The target is the periplasmic protein CpxP from Vibrio.

Target sequence: MKRYLLPTILILSSANVFAEPAPVQPVAPKPFGLESITTEQQAKIEEIQIKLSSELSKEQDPKAAQGIEKQFEMLIKASSFDEVKAATLIKQAHAKQLKAQLAQLKAQHDVYNVLTAEQKTTLEKRQQEQLKQLKARQQASQ

Starting binder sequence: SLEERVAAMTAEEVEESLLDLLERIQQGDPEAMRQFIALTRVAHESGDPEKIEAAYDADSLFLFQ

In silico complex, binder last:
Amino acid sequence: MKRYLLPTILILSSANVFAEPAPVQPVAPKPFGLESITTEQQAKIEEIQIKLSSELSKEQDPKAAQGIEKQFEMLIKASSFDEVKAATLIKQAHAKQLKAQLAQLKAQHDVYNVLTAEQKTTLEKRQQEQLKQLKARQQASQ
Amino acid sequence: SLEERVAAMTAEEVEESLLDLLERIQQGDPEAMRQFIALTRVAHESGDPEKIEAAYDADSLFLFQ
């Protein structure tokens, strides 16, 4: 059986089927479990996340990635080690990773700063509760 | 449909899927980012408290991972 990535098409195809018991009322999304999140804030958060997907797509170059992988393979199989070329290839791979990490960090910053100061405080309390629960689960499994 | 698939999943399977997507987002996969948006939306709208909680936790992990 082949494993494959879930494509964006799943988003488009999921509109009309419930397996849940009726009656179920749709609940408006409440990102982070924050009751005070407004519809405007939800839209901004989704917009930032969609923009991140777009930014990450700009860095997708399968032919360039395949070329770099082939050059690493050639370096490994060579009769002598070309350290200068190896360092150059490693720097190219890291530069691509850096761009992706910067885009992700900016998106995290932008999402966090959609929130009000009170929402940020509530989110921090929720995160502390999650950490307590995680530590308790780890101790119980000892 | 994604809604059908989420309805057929356990909350644990939803959580595991969200964590996998977050890891792939961190590696720069744009498709994983789109799938994360869709899966969190469906989980929030599922009416299943445990799936909703998984989506809340995933939102926090997106910010601080």

None of these binders has been made or tested, so all structures and binding effects here are computed predictions.

Q: Could phenylalanine in place of Leu63, in the binder's fourth helix, boost affinity for the target?

A: No, predicted binding stays about level, and the starting binder remains the working design. Leucine rests against the target's Phe32, Gln108, Val111 and Tyr112. With phenylalanine the binder sits differently, giving up Tyr112 and reaching Gln49 and Ala107, apparently an even trade.

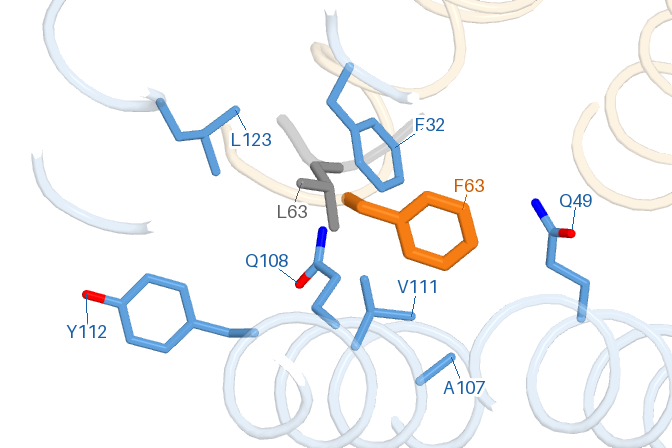
Phenylalanine (orange) in place of binder Leu63 (gray), with target residues in blue, including Phe32, Gln49, Ala107 and Tyr112. These views use one predicted model apiece and draw its polar contacts as dashes; the text follows the consensus of the predictions, so the two can differ.

Q: Suppose I put isoleucine in place of Ser60, also in the binder's fourth helix. What happens to binding?

A: Predicted binding increases, and this mutant becomes the working design. Serine only grazes the target, whereas isoleucine settles against its Leu123, Arg126, Gln127 and Gln130. The larger, nonpolar side chain probably suits both the leucine and the carbon stems of its polar neighbors.

The binder also shifts. Its Glu15 gains a salt bridge to target Arg137, its Leu61 meets target Gln130, and its Asp57 now hydrogen-bonds to Gln130 through the backbone instead of the side chain.

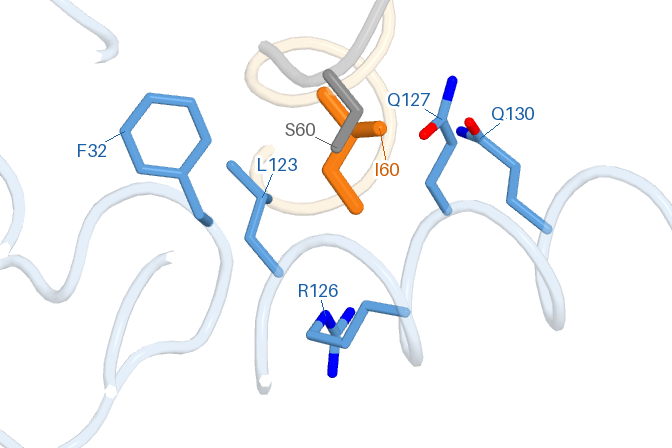
Isoleucine in place of binder Ser60, beside target Phe32, Leu123, Arg126, Gln127 and Gln130.

Q: In the computational model, does tyrosine in place of the binder's Phe62 tighten or loosen the complex?

A: It loosens the modelled complex greatly, so phenylalanine stays. This fourth-helix ring lies against the target's Gln49 and Leu52. Tyrosine keeps the backbone hydrogen bond to target Gln108, but the binder docks differently and the ring meets target Ile9 and Gln108 instead. The added hydroxyl may be hard to accommodate in the original site.

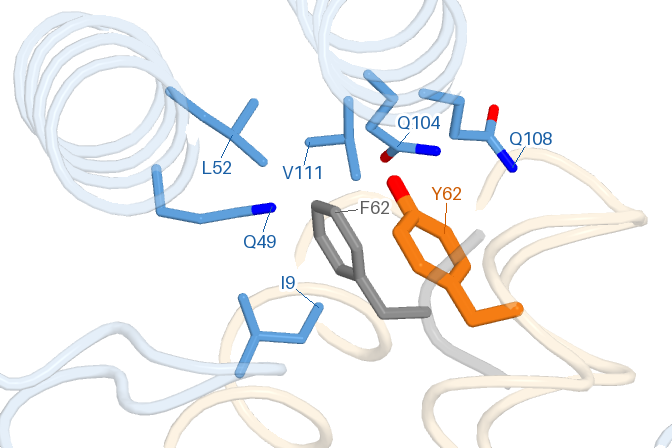
Tyrosine in place of binder Phe62, with target residues including Ile9, Gln49, Leu52 and Gln108.

Q: Does isoleucine in place of Phe64, at the end of the binder's fourth helix, disrupt association with the target?

A: Yes, the prediction is severe disruption, and the substitution is dropped. Phenylalanine spans the target's Tyr112, Leu123 and Gln127, while isoleucine reaches only Gln127. Being hydrophobic seems insufficient here without the reach and broad face of the ring.

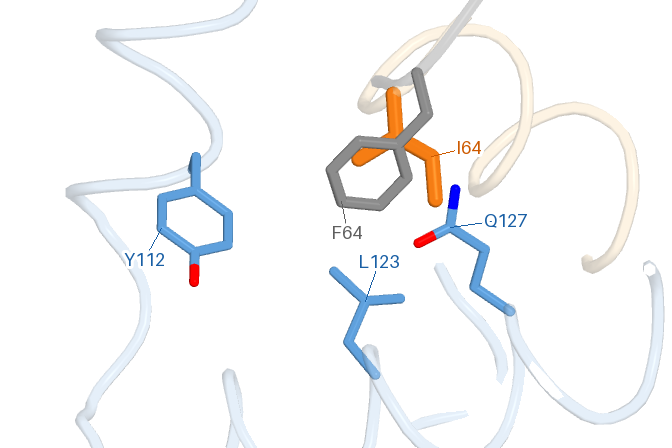
Isoleucine in place of binder Phe64, near target Tyr112, Leu123 and Gln127.

Q: Could glutamate in place of the binder's Leu61 strengthen binding?

A: No, binding is expected to stay about the same, and leucine is kept. From the fourth helix, leucine leans on target Gln130. Glutamate loses that contact as the binder shifts, and merely brushes target Arg3. The leucine contact therefore appears to contribute little.

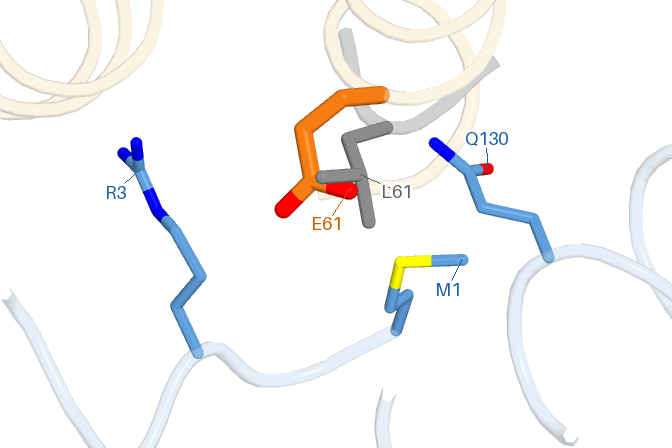
Glutamate in place of binder Leu61, with target Met1, Arg3 and Gln130.

Q: What happens to binding with asparagine in place of Ile37, in the binder's third helix?

A: Predicted binding falls sharply, so the working design keeps isoleucine. That side chain nestles against the target's Glu46, Gln49 and Ile50. Asparagine holds no lasting contact, and the binder takes up a different placement. A polar amide is probably a poor substitute for the hydrocarbon surface that seats this helix against Ile50.

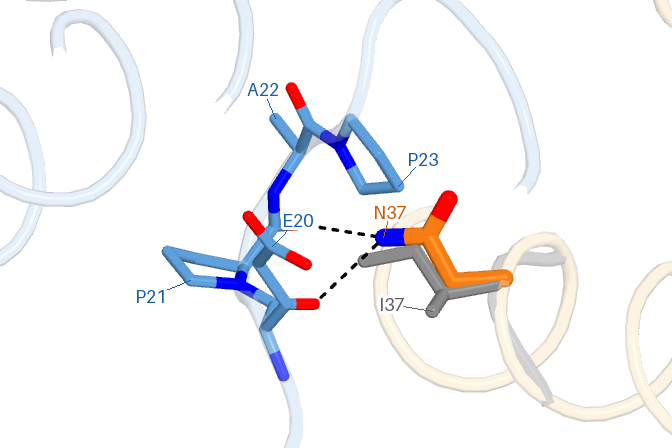
Asparagine in place of binder Ile37, with the old binder overlaid on the new pose and target Glu20, Pro21, Ala22 and Pro23 shown.

Q: Does glutamate in place of the binder's Gln35 tighten or loosen the modelled complex?

A: Neither; computed binding is about unchanged, and glutamine stays. The binder shifts, but neither side chain at this third-helix position stays in touch with the target, which may be why the added negative charge matters so little.

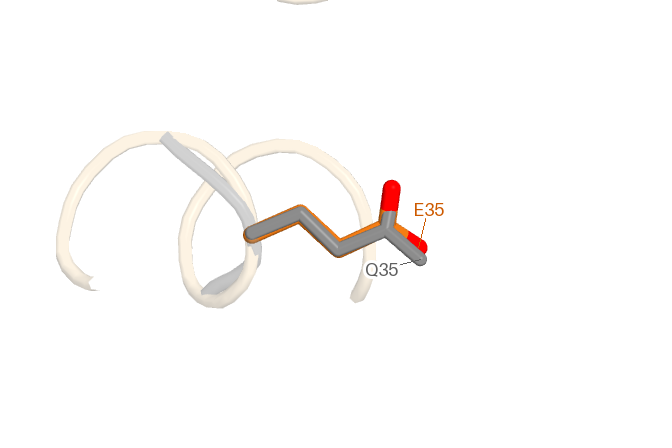
Glutamate in place of binder Gln35, with the old binder overlaid on the new pose and no target residue close enough to show.

Q: Does leucine in place of Gln65, the binder's C-terminal residue, disrupt association?

A: Yes, predicted association weakens, and the mutant is set aside. The backbone of Gln65 hydrogen-bonds to target Gln108. Leucine loses that bond and only skims target Gln104 and Gln108. The shifted binder gains a backbone bond from its Leu63 to Gln108, evidently without making up the difference. Since the lost bond belongs to the backbone, the side chain's effect may be indirect.

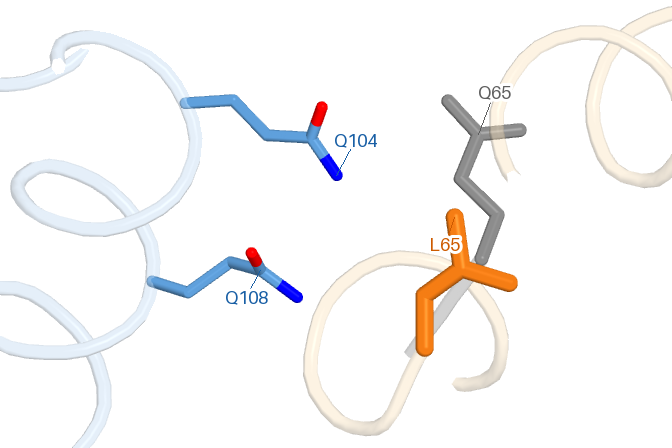
Leucine in place of binder Gln65, beside target Gln104 and Gln108.

Q: Could glycine in place of Pro30, at the start of the binder's third helix, boost affinity?

A: Yes, predicted affinity rises, and Gly30 joins Ile60 in the working design. Proline contacts the target's Ser53, Leu56, Ser57 and Gln60, with a backbone hydrogen bond to Ser53. Glycine makes only a backbone bond to Gln60, and binder Arg34 loses its own bond to Ser53. These sparser contacts do not explain the gain, though a more flexible backbone might let the helix settle more comfortably.

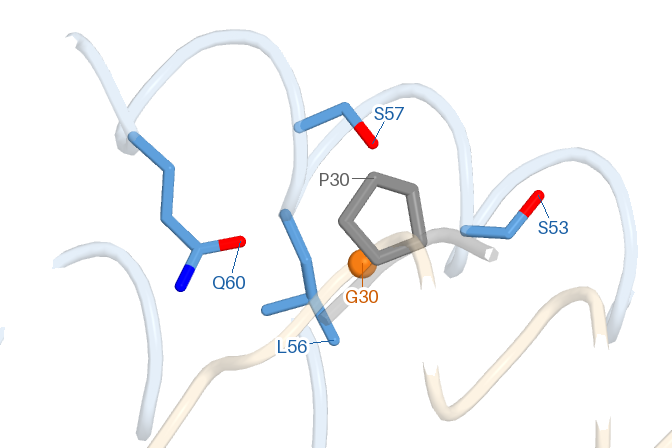
Glycine in place of binder Pro30, near target Ser53, Leu56, Ser57 and Gln60.

Q: If I introduce tyrosine in place of Asp57, in the binder's fourth helix, how does binding respond?

A: Predicted binding stays put, and aspartate is retained. Its backbone hydrogen bond to target Gln130 gives way to tyrosine lying against target Ile9 and Gln130. As the binder shifts, its Gly30 gains a backbone bond to target Ser53 and its Leu61 leaves Gln130. The gains and losses plausibly cancel.

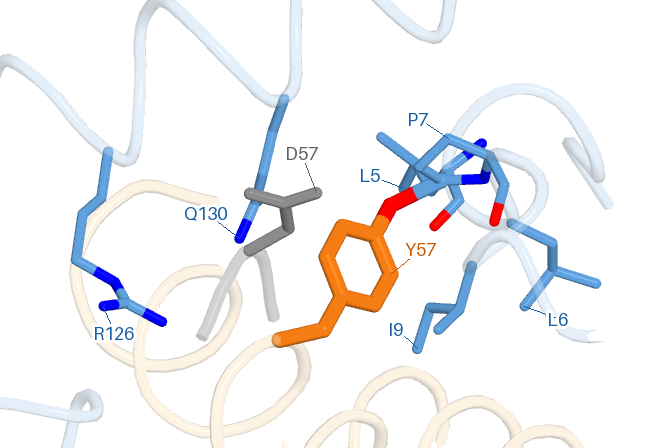
Tyrosine in place of binder Asp57, with target residues including Ile9, Arg126 and Gln130.

Q: In the model, does tryptophan in place of the binder's Phe62 tighten or loosen the complex?

A: It tightens the modelled complex, and Trp62 is carried forward with Gly30 and Ile60. Tryptophan preserves the contacts with target Gln49 and Leu52 and the backbone bond to Gln108, while its larger ring system also covers target Ala107, Gln108 and Val111. That coverage seems to outweigh a lost backbone bond from binder Gln26 to target Gln104. It also suggests that tyrosine's difficulty here comes from its hydroxyl more than its overall size.

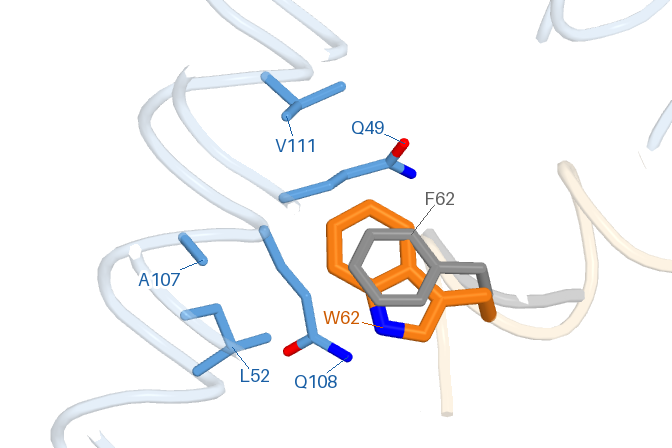
Tryptophan in place of binder Phe62, among target Gln49, Leu52, Ala107, Gln108 and Val111.

Q: Does asparagine in place of the binder's Ile60 disrupt association with the target?

A: Yes, association is predicted to weaken, so isoleucine stays. In the working design it fits against the target's Phe32, Leu123, Arg126, Gln127 and Gln130. Asparagine makes only glancing contact with this patch, and binder Gln65 loses its backbone bond to target Gln108. As with serine, a small polar side chain appears to leave the site underfilled.

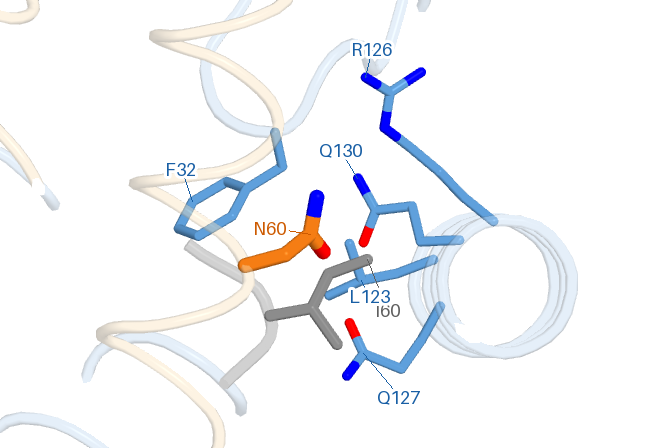
Asparagine in place of binder Ile60, beside target Phe32, Leu123, Arg126, Gln127 and Gln130.

Q: Could leucine in place of Ile25, in the binder's second helix, improve binding?

A: No, computed binding is about level, and the substitution is not adopted. Both residues hydrogen-bond to target Gln104 through the backbone. Leucine also presses against Gln104, but binder Trp62 loses touch with target Leu52, so moving the side chain's branch seems merely to exchange contacts.

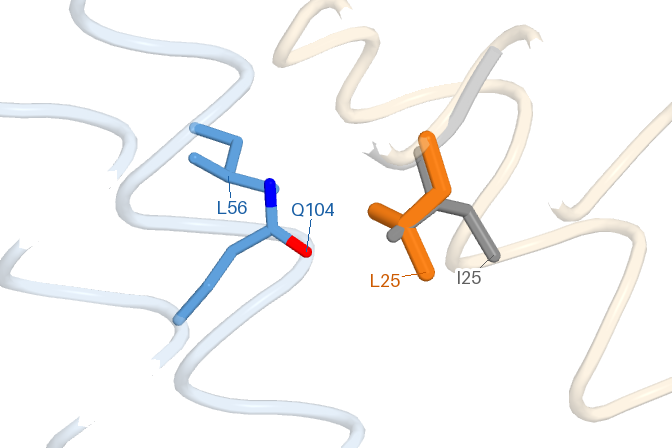
Leucine in place of binder Ile25, near target Leu56 and Gln104.

Q: Suppose I put arginine in place of Glu3, in the binder's first helix. What happens to binding?

A: Predicted binding holds steady, and glutamate stays. Neither residue makes a persistent contact with the target, so even a reversal of charge probably has little to act on.

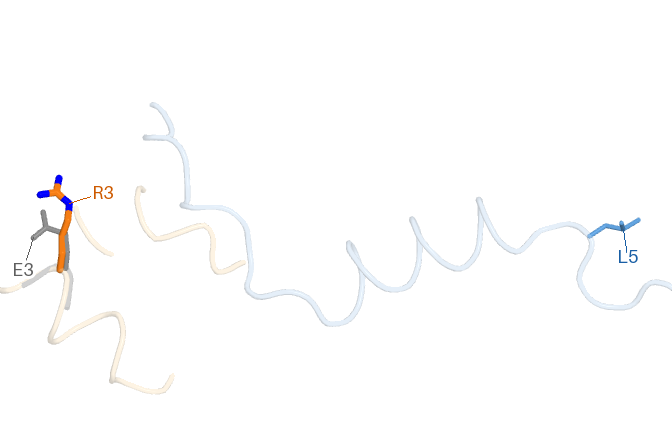
Arginine in place of binder Glu3, with target Leu5.

Q: Does serine in place of the binder's Asp29 make the modelled complex tighter or looser?

A: Neither; predicted binding is much the same, and the working design stands. From the loop before the third helix, both residues only graze the target's Leu56 and Gln60. The negative charge appears unimportant at this edge of the interface.

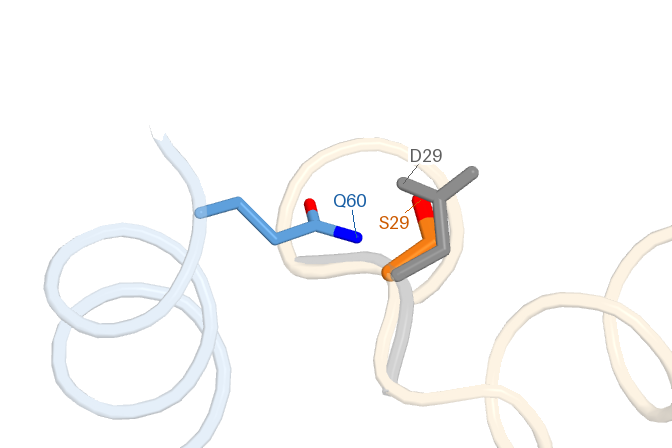
Serine in place of binder Asp29, near target Gln60.

Q: Does methionine in place of Asp59, in the binder's fourth helix, disrupt association?

A: No, predicted association is essentially unaffected, and aspartate is kept. Aspartate lies against target Phe32 and hydrogen-bonds to its backbone. Methionine gives up the bond but stretches across target Pro31, Phe32 and Gln49, and that wider contact may compensate.

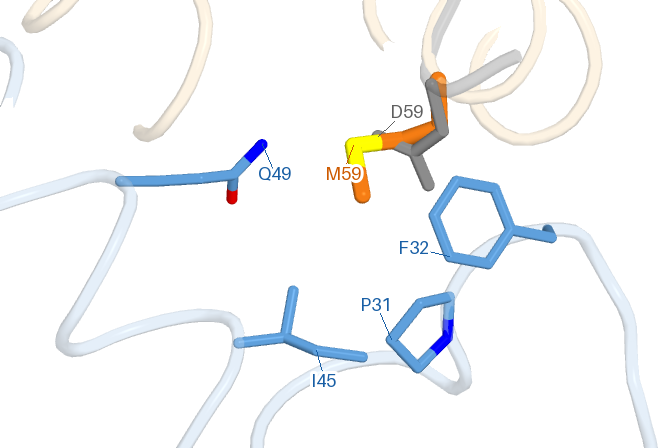
Methionine in place of binder Asp59, with target Pro31, Phe32, Ile45 and Gln49.

Q: Could histidine in place of the binder's Asp59 raise affinity?

A: No, expected affinity stays about level, so aspartate again remains. Histidine keeps the contact with target Phe32 but has neither aspartate's hydrogen bond nor methionine's reach. This suggests that the bond is dispensable and that quite different side chains can serve beside Phe32.

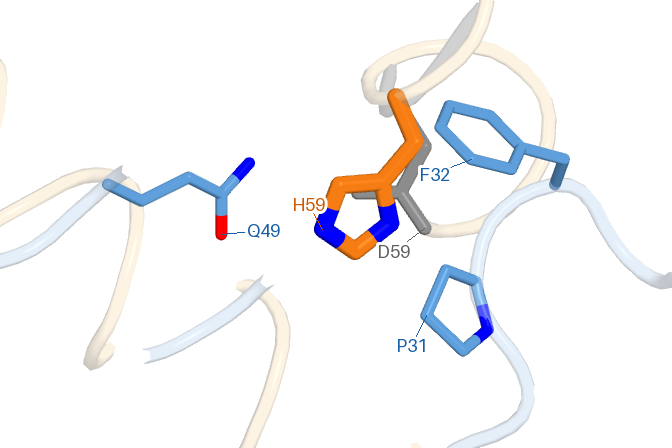
Histidine in place of binder Asp59, with target Pro31, Phe32 and Gln49.

Q: What happens to binding if I introduce tryptophan in place of the binder's Ile60?

A: Predicted binding decreases, and isoleucine is retained. Of the target patch that isoleucine covers, tryptophan keeps only Gln127. The binder shifts, losing the salt bridge from its Glu15 to target Arg137 and the contacts of its Asp57 and Leu61 with target Gln130. Taken with serine and asparagine, this points to a site that suits a medium-sized nonpolar side chain and cannot easily house a bulky ring.

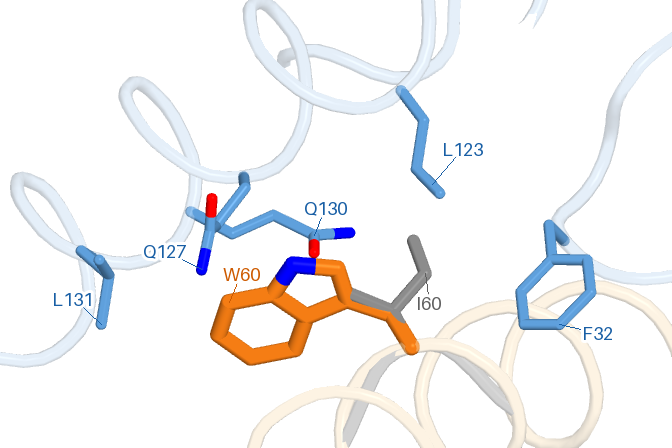
Tryptophan in place of binder Ile60, with the old binder overlaid on the new pose and target Phe32, Leu123, Gln127, Gln130 and Leu131 shown.

Q: Which mutant ranks highest overall?

A: The one with glycine in place of Pro30, isoleucine in place of Ser60 and tryptophan in place of Phe62. Its predicted binding is far better than the starting binder's, and its interface is modelled with confidence.

Final binder sequence: SLEERVAAMTAEEVEESLLDLLERIQQGDGEAMRQFIALTRVAHESGDPEKIEAAYDADILWLFQ

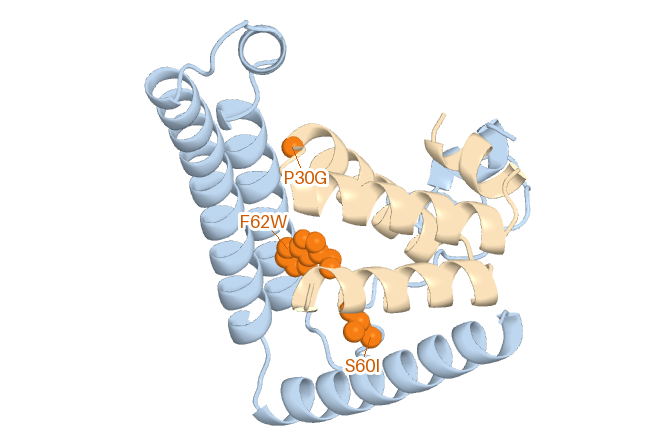
The whole final complex, with the target in pale blue, the binder in pale orange and the side chains that differ from the start as orange spheres.

Q: What does CpxP want from a binder?

A: The predictions favor well-fitted hydrophobic side chains on the binder's fourth helix. Position 60 does best with medium-sized isoleucine, against target Phe32, Leu123 and their neighbors. Position 62 favors tryptophan, broad enough to span target Leu52 and Val111, and position 64 favors phenylalanine, which reaches target Tyr112 and Leu123. Position 63 accepts leucine or phenylalanine. On the third helix, the predictions favor nonpolar Ile37 against target Ile50 and, for less evident reasons, glycine over proline at position 30.

The substitutions tried at binder positions 3, 25, 29, 35, 57, 59 and 61 make little predicted difference, even when they add contacts. The models argue against small polar residues or bulky tryptophan at 60, polar asparagine at 37, tyrosine's hydroxyl at 62, the shorter isoleucine at 64, and leucine in place of the terminal Gln65.